# Designing a minibinder against a Clostridiaceae arylesterase

The target is an arylesterase from Clostridiaceae.

Target sequence: MKIVCIGDSITFGYGVQSNENWINILNDKLNITFINRGLNGDTSSGMLFRSYEDIIKLKPNGVIIMGGTNDFLMNYAYNKTLENITYISKEVMNYNIKVYIGIQPPTYPEVAKTFWDPYVNYEEVNIKIHNYRKNIIQFCKNKGIKFFDFFTLFNEHKNEWDSLYVDGIHPSAKGHKLISEEIIFSRL

Starting binder sequence: SEVRDRLENYAERFEELVELFFEKFVEDARNGDPDEAYRNFMIDIKDMLAAYDPDDIRDVIDDDDEDNEDLKDKLREILALIELLN

Here is the predicted structure of the unmutated complex.
Amino acid sequence: MKIVCIGDSITFGYGVQSNENWINILNDKLNITFINRGLNGDTSSGMLFRSYEDIIKLKPNGVIIMGGTNDFLMNYAYNKTLENITYISKEVMNYNIKVYIGIQPPTYPEVAKTFWDPYVNYEEVNIKIHNYRKNIIQFCKNKGIKFFDFFTLFNEHKNEWDSLYVDGIHPSAKGHKLISEEIIFSRL
Amino acid sequence: SEVRDRLENYAERFEELVELFFEKFVEDARNGDPDEAYRNFMIDIKDMLAAYDPDDIRDVIDDDDEDNEDLKDKLREILALIELLN
Repeated sequence: MKIVCIGDSITFGYGVQSNENWINILNDKLNITFINRGLNGDTSSGMLFRSYEDIIKLKPNGVIIMGGTNDFLMNYAYNKTLENITYISKEVMNYNIKVYIGIQPPTYPEVAKTFWDPYVNYEEVNIKIHNYRKNIIQFCKNKGIKFFDFFTLFNEHKNEWDSLYVDGIHPSAKGHKLISEEIIFSRL
Repeated sequence: SEVRDRLENYAERFEELVELFFEKFVEDARNGDPDEAYRNFMIDIKDMLAAYDPDDIRDVIDDDDEDNEDLKDKLREILALIELLN
């Protein structure tokens, strides 16, 4: 069984070692092949552009789609992200590939401001992720698509955010482990 | 090569999605703020262009063994857009 993971730096595993990213944790723990197609800095439009080459051409049994953080860091409207992610999902489903949606964790605004651009409003980014979350969950329910809500998961562990992030945007090794555990618990 | 084949597929995908994003732009401009619609269209173009490595494009354009002049012309246009919008 082969599952593609398409996304941005959170999927790529920026800031952690290869064996620490959530995709390689899944490869080690499950009898399933997970293929990492994360791309640092990618947006939902970039993901839509490469979706044929990086998903459909590989003929996987399933795909985990997680994107939009960079859209929101660049101050794009959440509905643009929603349109792109739903378009990818529908396109991929036409090839009999099972779709799973990952909803990205929030930023940690106080830390992100010190490591990244301090003029980005990271609280506003989190509001955009929250609005995206509400709408993508509705889409998933309407289409019978399984989703993983890492936004809520990380907010439930807010007292641990100092250990869950490397730089306020990217999960630490512990953050990646938490992501992998949610996927394992939820069963594919 | 796999790079050359990927660039051919990317060029076809770029044309397909430009049409999709342009239709969205026209609809948004008609029903809302044309300046915002135009900015969103240009963002989509720039985000697609980010998937290309310009050196890979130049390698195919400059490859004397590559016979497909239509592909080379498409890649020259894409390279020009990357340089313009960079």

Every structure and binding outcome described here comes from computation rather than experiment.

## The hydrophobic contacts and their edges

The first candidate pairs F14M with L20S, both in the binder's first helix, and it ends up with far worse predicted binding than the starting design. Originally, the binder's F14 rests against target F49, and its L20 against target Y87. Methionine replaces a rigid ring with a flexible chain, while serine offers almost no hydrophobic surface. The variant cannot be placed reliably on the target, and either substitution could be responsible. The starting sequence remains the working design.

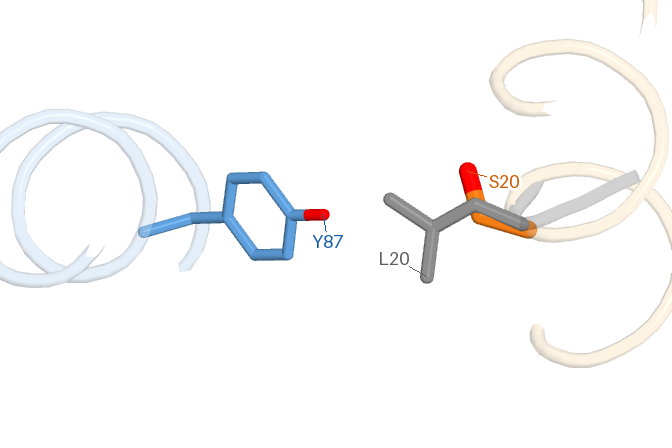
L20S beside target Y87, with the variant laid onto the earlier pose, the old side chain in gray, the new one in orange and the target residue in blue. In every panel, a dashed line is a polar contact in that particular model; the description keeps to bonds found in a majority of the models.

In the binder's second helix, M48A sharply reduces predicted binding. The methionine lies against target F49, but with alanine no dependable bound arrangement emerges. A lone methyl group probably covers too little of the target's ring, and the working design keeps M48.

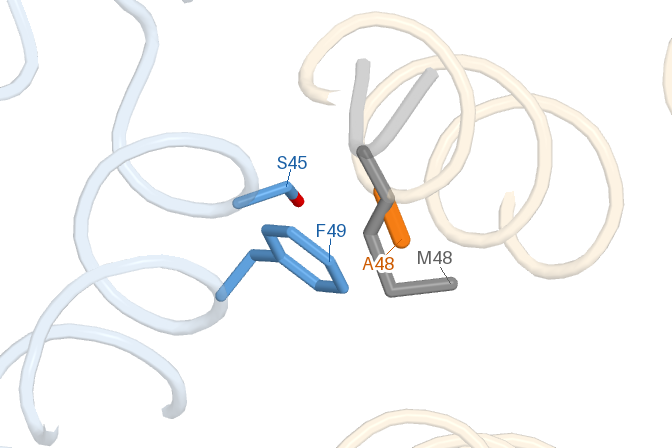
M48A, shown with target S45 and F49.

The next candidate carries N40Y and A51Q, also in helix 2, and its modelled binding is stronger than that of the working design. The binder's N40 only grazes target K80, whereas Y40 lies against target Y76 and K80 and hydrogen-bonds to the backbone of target A77. At binder position 51, glutamine preserves alanine's contact with target F49, adds one with target G46 and forms a hydrogen bond to target D42.

Both larger side chains seem to reach surface that the smaller ones leave unused, though their contributions cannot be separated. Both enter the working design.

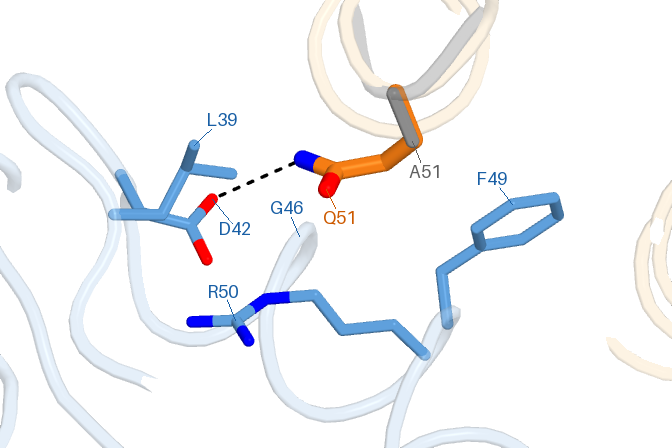
A51Q among target L39, D42, G46, F49 and R50.

## Helix 1 near target E53 and E91

With R13D, the binder is predicted to end up binding far worse. Its R13 lies across target F49, hydrogen-bonds to target S51 and the backbone of target L48 and F49, and forms a salt bridge with target E91. Aspartate is much shorter, cannot donate those hydrogen bonds and shares the charge of E91. Any of these could explain why the variant has no convincing placement, and it is set aside.

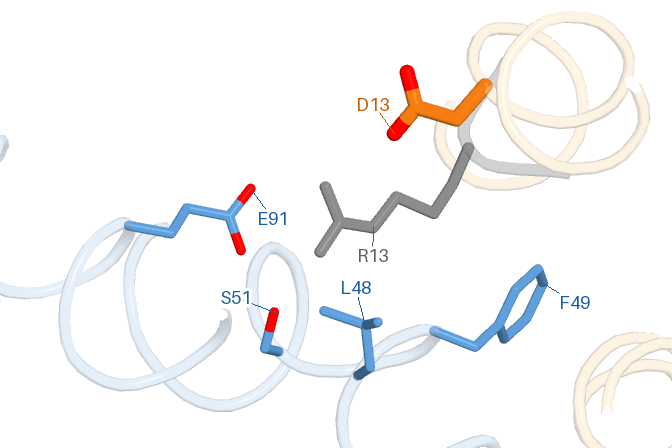
R13D laid onto the earlier pose, with target L48, F49, S51 and E91.

At the same position, R13L also greatly reduces computed binding, again leaving the bound arrangement uncertain. Leucine could in principle cover target F49 and brings no opposing charge, but it cannot replace arginine's hydrogen bonds or salt bridge. Together, the two candidates suggest that losing this polar network is costly even without charge repulsion. The binder retains R13.

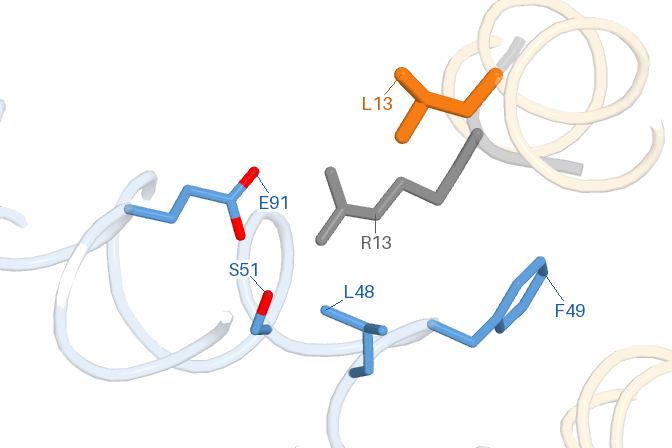
R13L superimposed on the earlier pose, with target L48, F49, S51 and E91.

One helical turn away is the Y10V variant, whose predicted binding is far weaker than that of the working design. The binder's Y10 spans target F49 and E53. Valine is probably too short to do the same, and its branching near the backbone is less suited to a helix. The modelled complex is too uncertain to show new contacts, and Y10 stays.

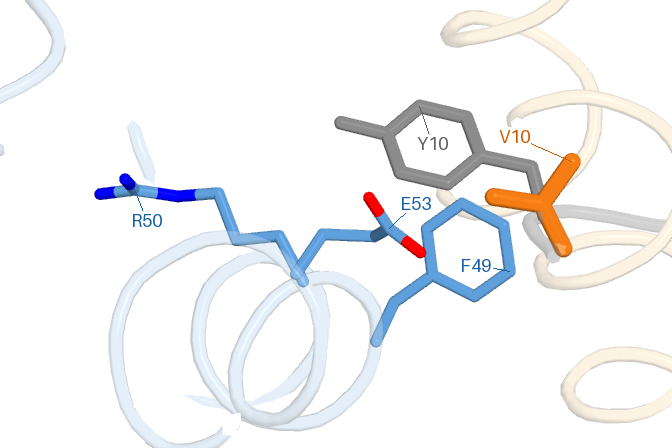
Y10V next to target F49, R50 and E53.

As for R6H, near the start of helix 1, the binder comes out with worse predicted binding. Its R6 leans against target E53. Histidine hydrogen-bonds to that glutamate, and binder Y10 gains contact with target R50, so the contacts do not explain the decline. Losing a positive charge beside an acidic residue may play a part. The working design keeps arginine.

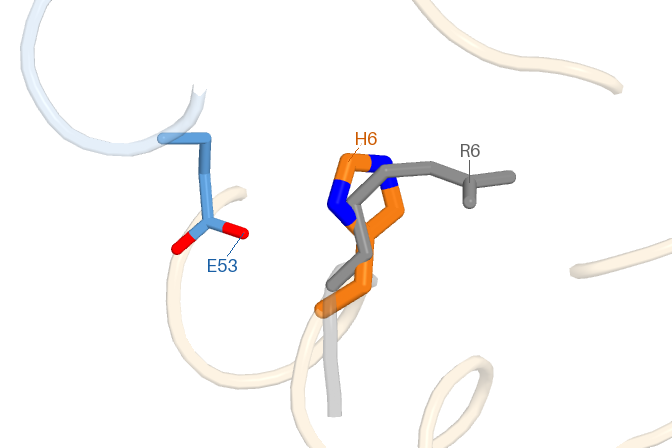
R6H alongside target E53.

## Around target L48 and F49

Combining L17Y and F21R in helix 1 steeply reduces predicted binding. Beforehand, binder L17 touches target L48 and F49, and binder F21 touches target L48. The new tyrosine keeps leucine's contacts and adds hydrogen bonds to target S45. The arginine hydrogen-bonds to target S45 and N84, but gives up the hydrophobic contact and puts its positive charge near target K80.

Elsewhere, binder R13 loses its bonds to target S51 and E91, and binder F14 leaves target F49. The binder's Y10 gains contact with target R50, while its R6 pairs with target D54 but approaches the like-charged target R37. The new bonds apparently cannot offset the repulsion and lost contacts. Neither substitution is tested alone, and neither is kept.

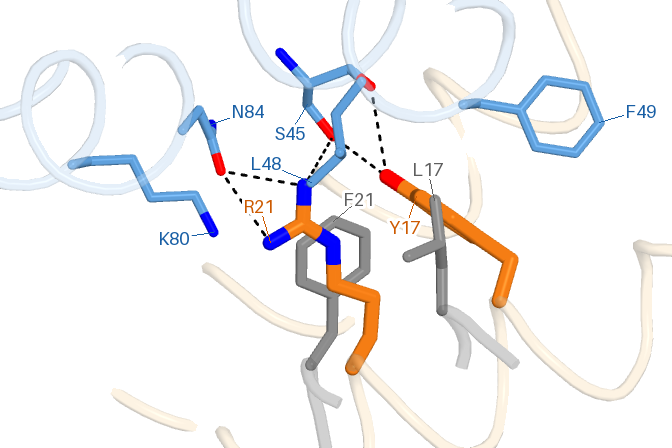
L17Y and F21R with target S45, L48, F49, K80 and N84.

The candidate with M48L and Q51G changes helix 2, and its computed binding is far weaker than that of the working design. Both original side chains touch target F49, and the glutamine also engages target D42 and G46. Leucine is hydrophobic but shaped differently from methionine, while glycine removes a side chain and tends to loosen a helix. No trustworthy complex emerges, and the cause could lie at either position. Both substitutions are dropped.

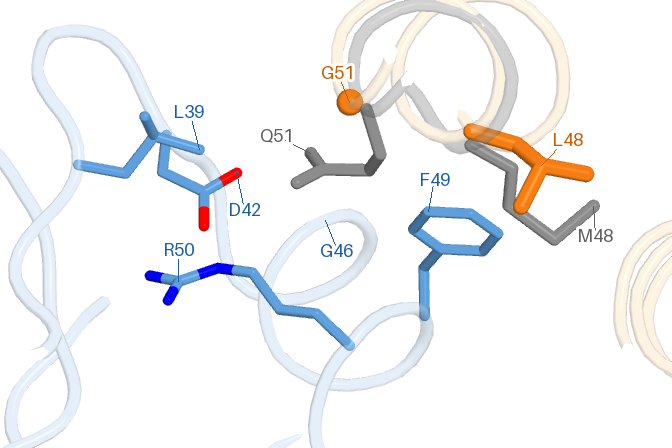
Q51G and M48L near target L39, D42, G46, F49 and R50.

With F14I alone, the binder ends up far worse in predicted binding. Isoleucine still touches target F49, as phenylalanine does, and binder R6 even gains a salt bridge to target D54. These contacts leave the drop unexplained. One possibility is that a flat aromatic ring fits target F49 better than a branched aliphatic chain. The binder keeps F14.

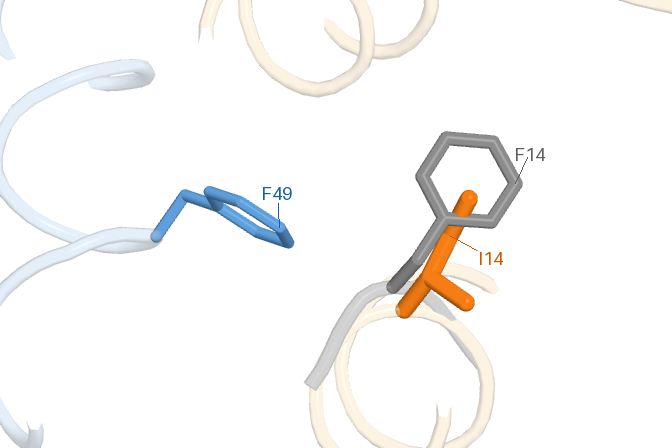
F14I beside target F49.

## The flank around target K80 and Y87

Further along helix 1, K24Y boosts predicted binding. The binder's lysine forms a salt bridge with target E83, whereas tyrosine only brushes target K80, E83 and Y87.

The gains appear elsewhere: binder D28 forms a salt bridge with target K80, and binder R39 hydrogen-bonds to the backbone of target M74 and N75. Meanwhile, binder D44 loses its salt bridge to target K80, and binder Y40 its hydrogen bond to target A77. The benefit may therefore come from a resettling of this flank more than from the ring itself. K24Y joins the working design.

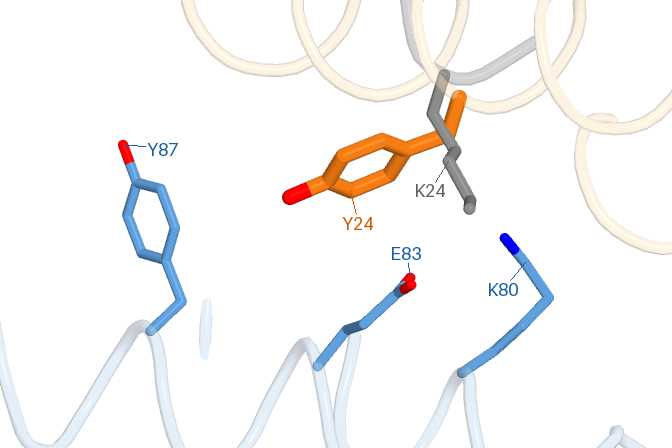
K24Y with target K80, E83 and Y87.

For the L20V variant, modelled binding is far weaker than that of the updated working design. The binder's leucine sits against target Y87, which the shorter valine scarcely reaches. Binder R39 also loses its backbone hydrogen bonds to target M74 and N75, and binder Y40 comes away from target A77. Side-chain length seems to matter here, which would also fit the earlier candidate containing L20S. Leucine stays.

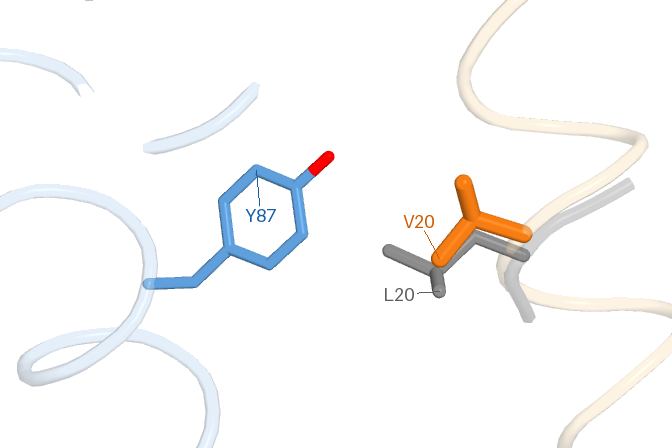
L20V opposite target Y87.

## The target's T43 to F49 stretch and neighbouring loop

As for D47S in helix 2, the binder is predicted to bind better. Its aspartate hydrogen-bonds to target T43 and rests against target T43 and S45. Serine preserves the hydrogen bond and the S45 contact with a smaller, uncharged group.

Around it, binder F21, R39 and I43 gain close contact with target S45, N75 and M74, respectively, although binder N9 sits less snugly against target E53. Serine may let the surfaces draw closer while avoiding the cost of partly burying a charge. D47S is carried forward.

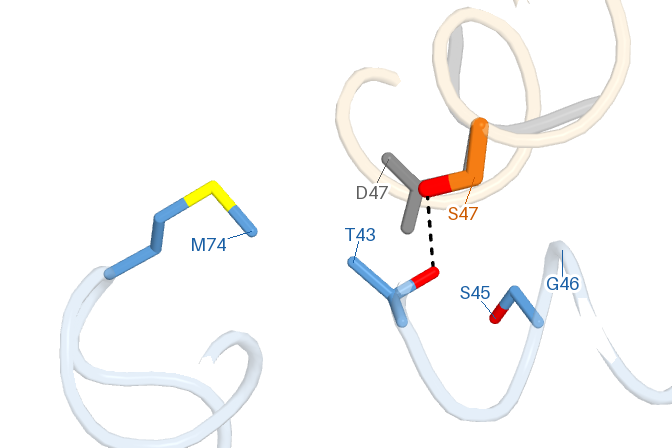
D47S among target T43, S45, G46 and M74.

Together, F21Q and Y52G greatly reduce expected binding. In helix 1, binder F21 covers target S45 and L48, while glutamine makes only glancing contact with target L48, K80 and N84. In the loop after helix 2, binder Y52 touches target F49, while glycine makes no lasting contact. Binder R6 and Y10 also lose their close fit with target E53. Removing aromatic surface is a plausible cause, though each ring's share is unknown. Both are retained.

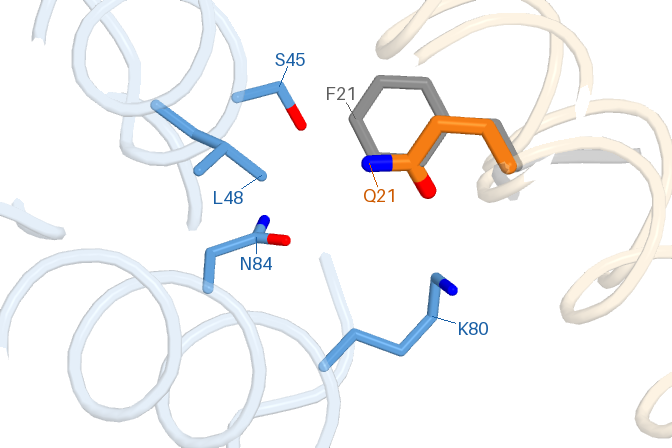
F21Q with target S45, L48, K80 and N84.

Another candidate combines R39A and M48G in helix 2, and its predicted binding is weaker than that of the working design. Alanine loses arginine's hold on target M74 and N75, and glycine hardly reaches target F49, which methionine covers. Binder Q51 and Y52 also leave that ring, and binder R13 loses its hydrogen bond to the same residue's backbone. New contacts from binder F21 to target F49 and binder N9 to target E53 apparently do not compensate.

The decline is milder than with M48A, but the working design has since changed and the substitutions come as a pair, so this does not show that glycine suits the position better than alanine. Neither substitution is adopted.

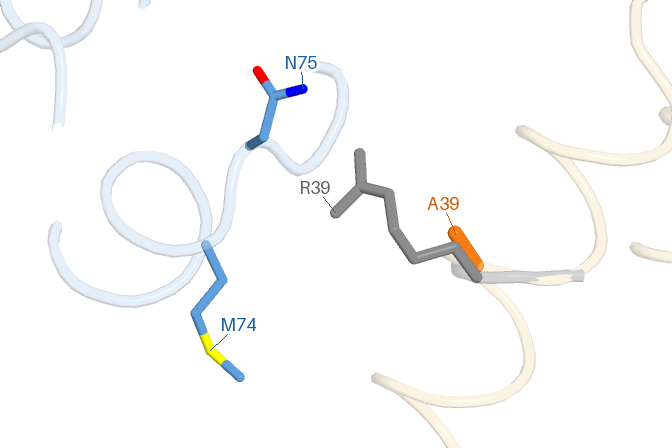
R39A beside target M74 and N75.

## What this target wants from a binder

The best design overall carries K24Y, N40Y, D47S and A51Q. Its predicted binding is far better than that of the starting design, and its interface is modelled with confidence.

Final binder sequence: SEVRDRLENYAERFEELVELFFEYFVEDARNGDPDEAYRYFMIDIKSMLAQYDPDDIRDVIDDDDEDNEDLKDKLREILALIELLN

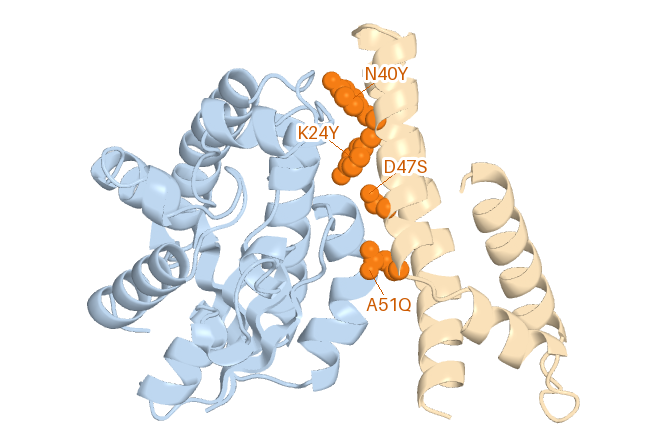
The whole final complex, with the target in pale blue, the binder in pale orange and the side chains that differ from the start as orange spheres.

The predictions favor surrounding target F49 with substantial hydrophobic side chains: aromatic Y10, F14 and Y52 on the binder, together with L17 and M48. Binder F21 and L20 extend this cover to target L48 and Y87. At binder position 13, they favor arginine, which combines contact with target F49, hydrogen bonding and a salt bridge to target E91.

Around that core, the favored binder has a small, neutral S47 at target T43, Q51 reaching target D42, and R6 beside target E53. Its R39 and Y40 engage the target's M74 to A77 stretch. Its D28 pairs with target K80, and in the final complex its Y24 hydrogen-bonds to target E83.

The predictions argue against shortening the core side chains, replacing their aromatic rings or giving up R13. They also caution against trading hydrophobic contact for extra hydrogen bonds, especially where that puts a positive charge beside target K80.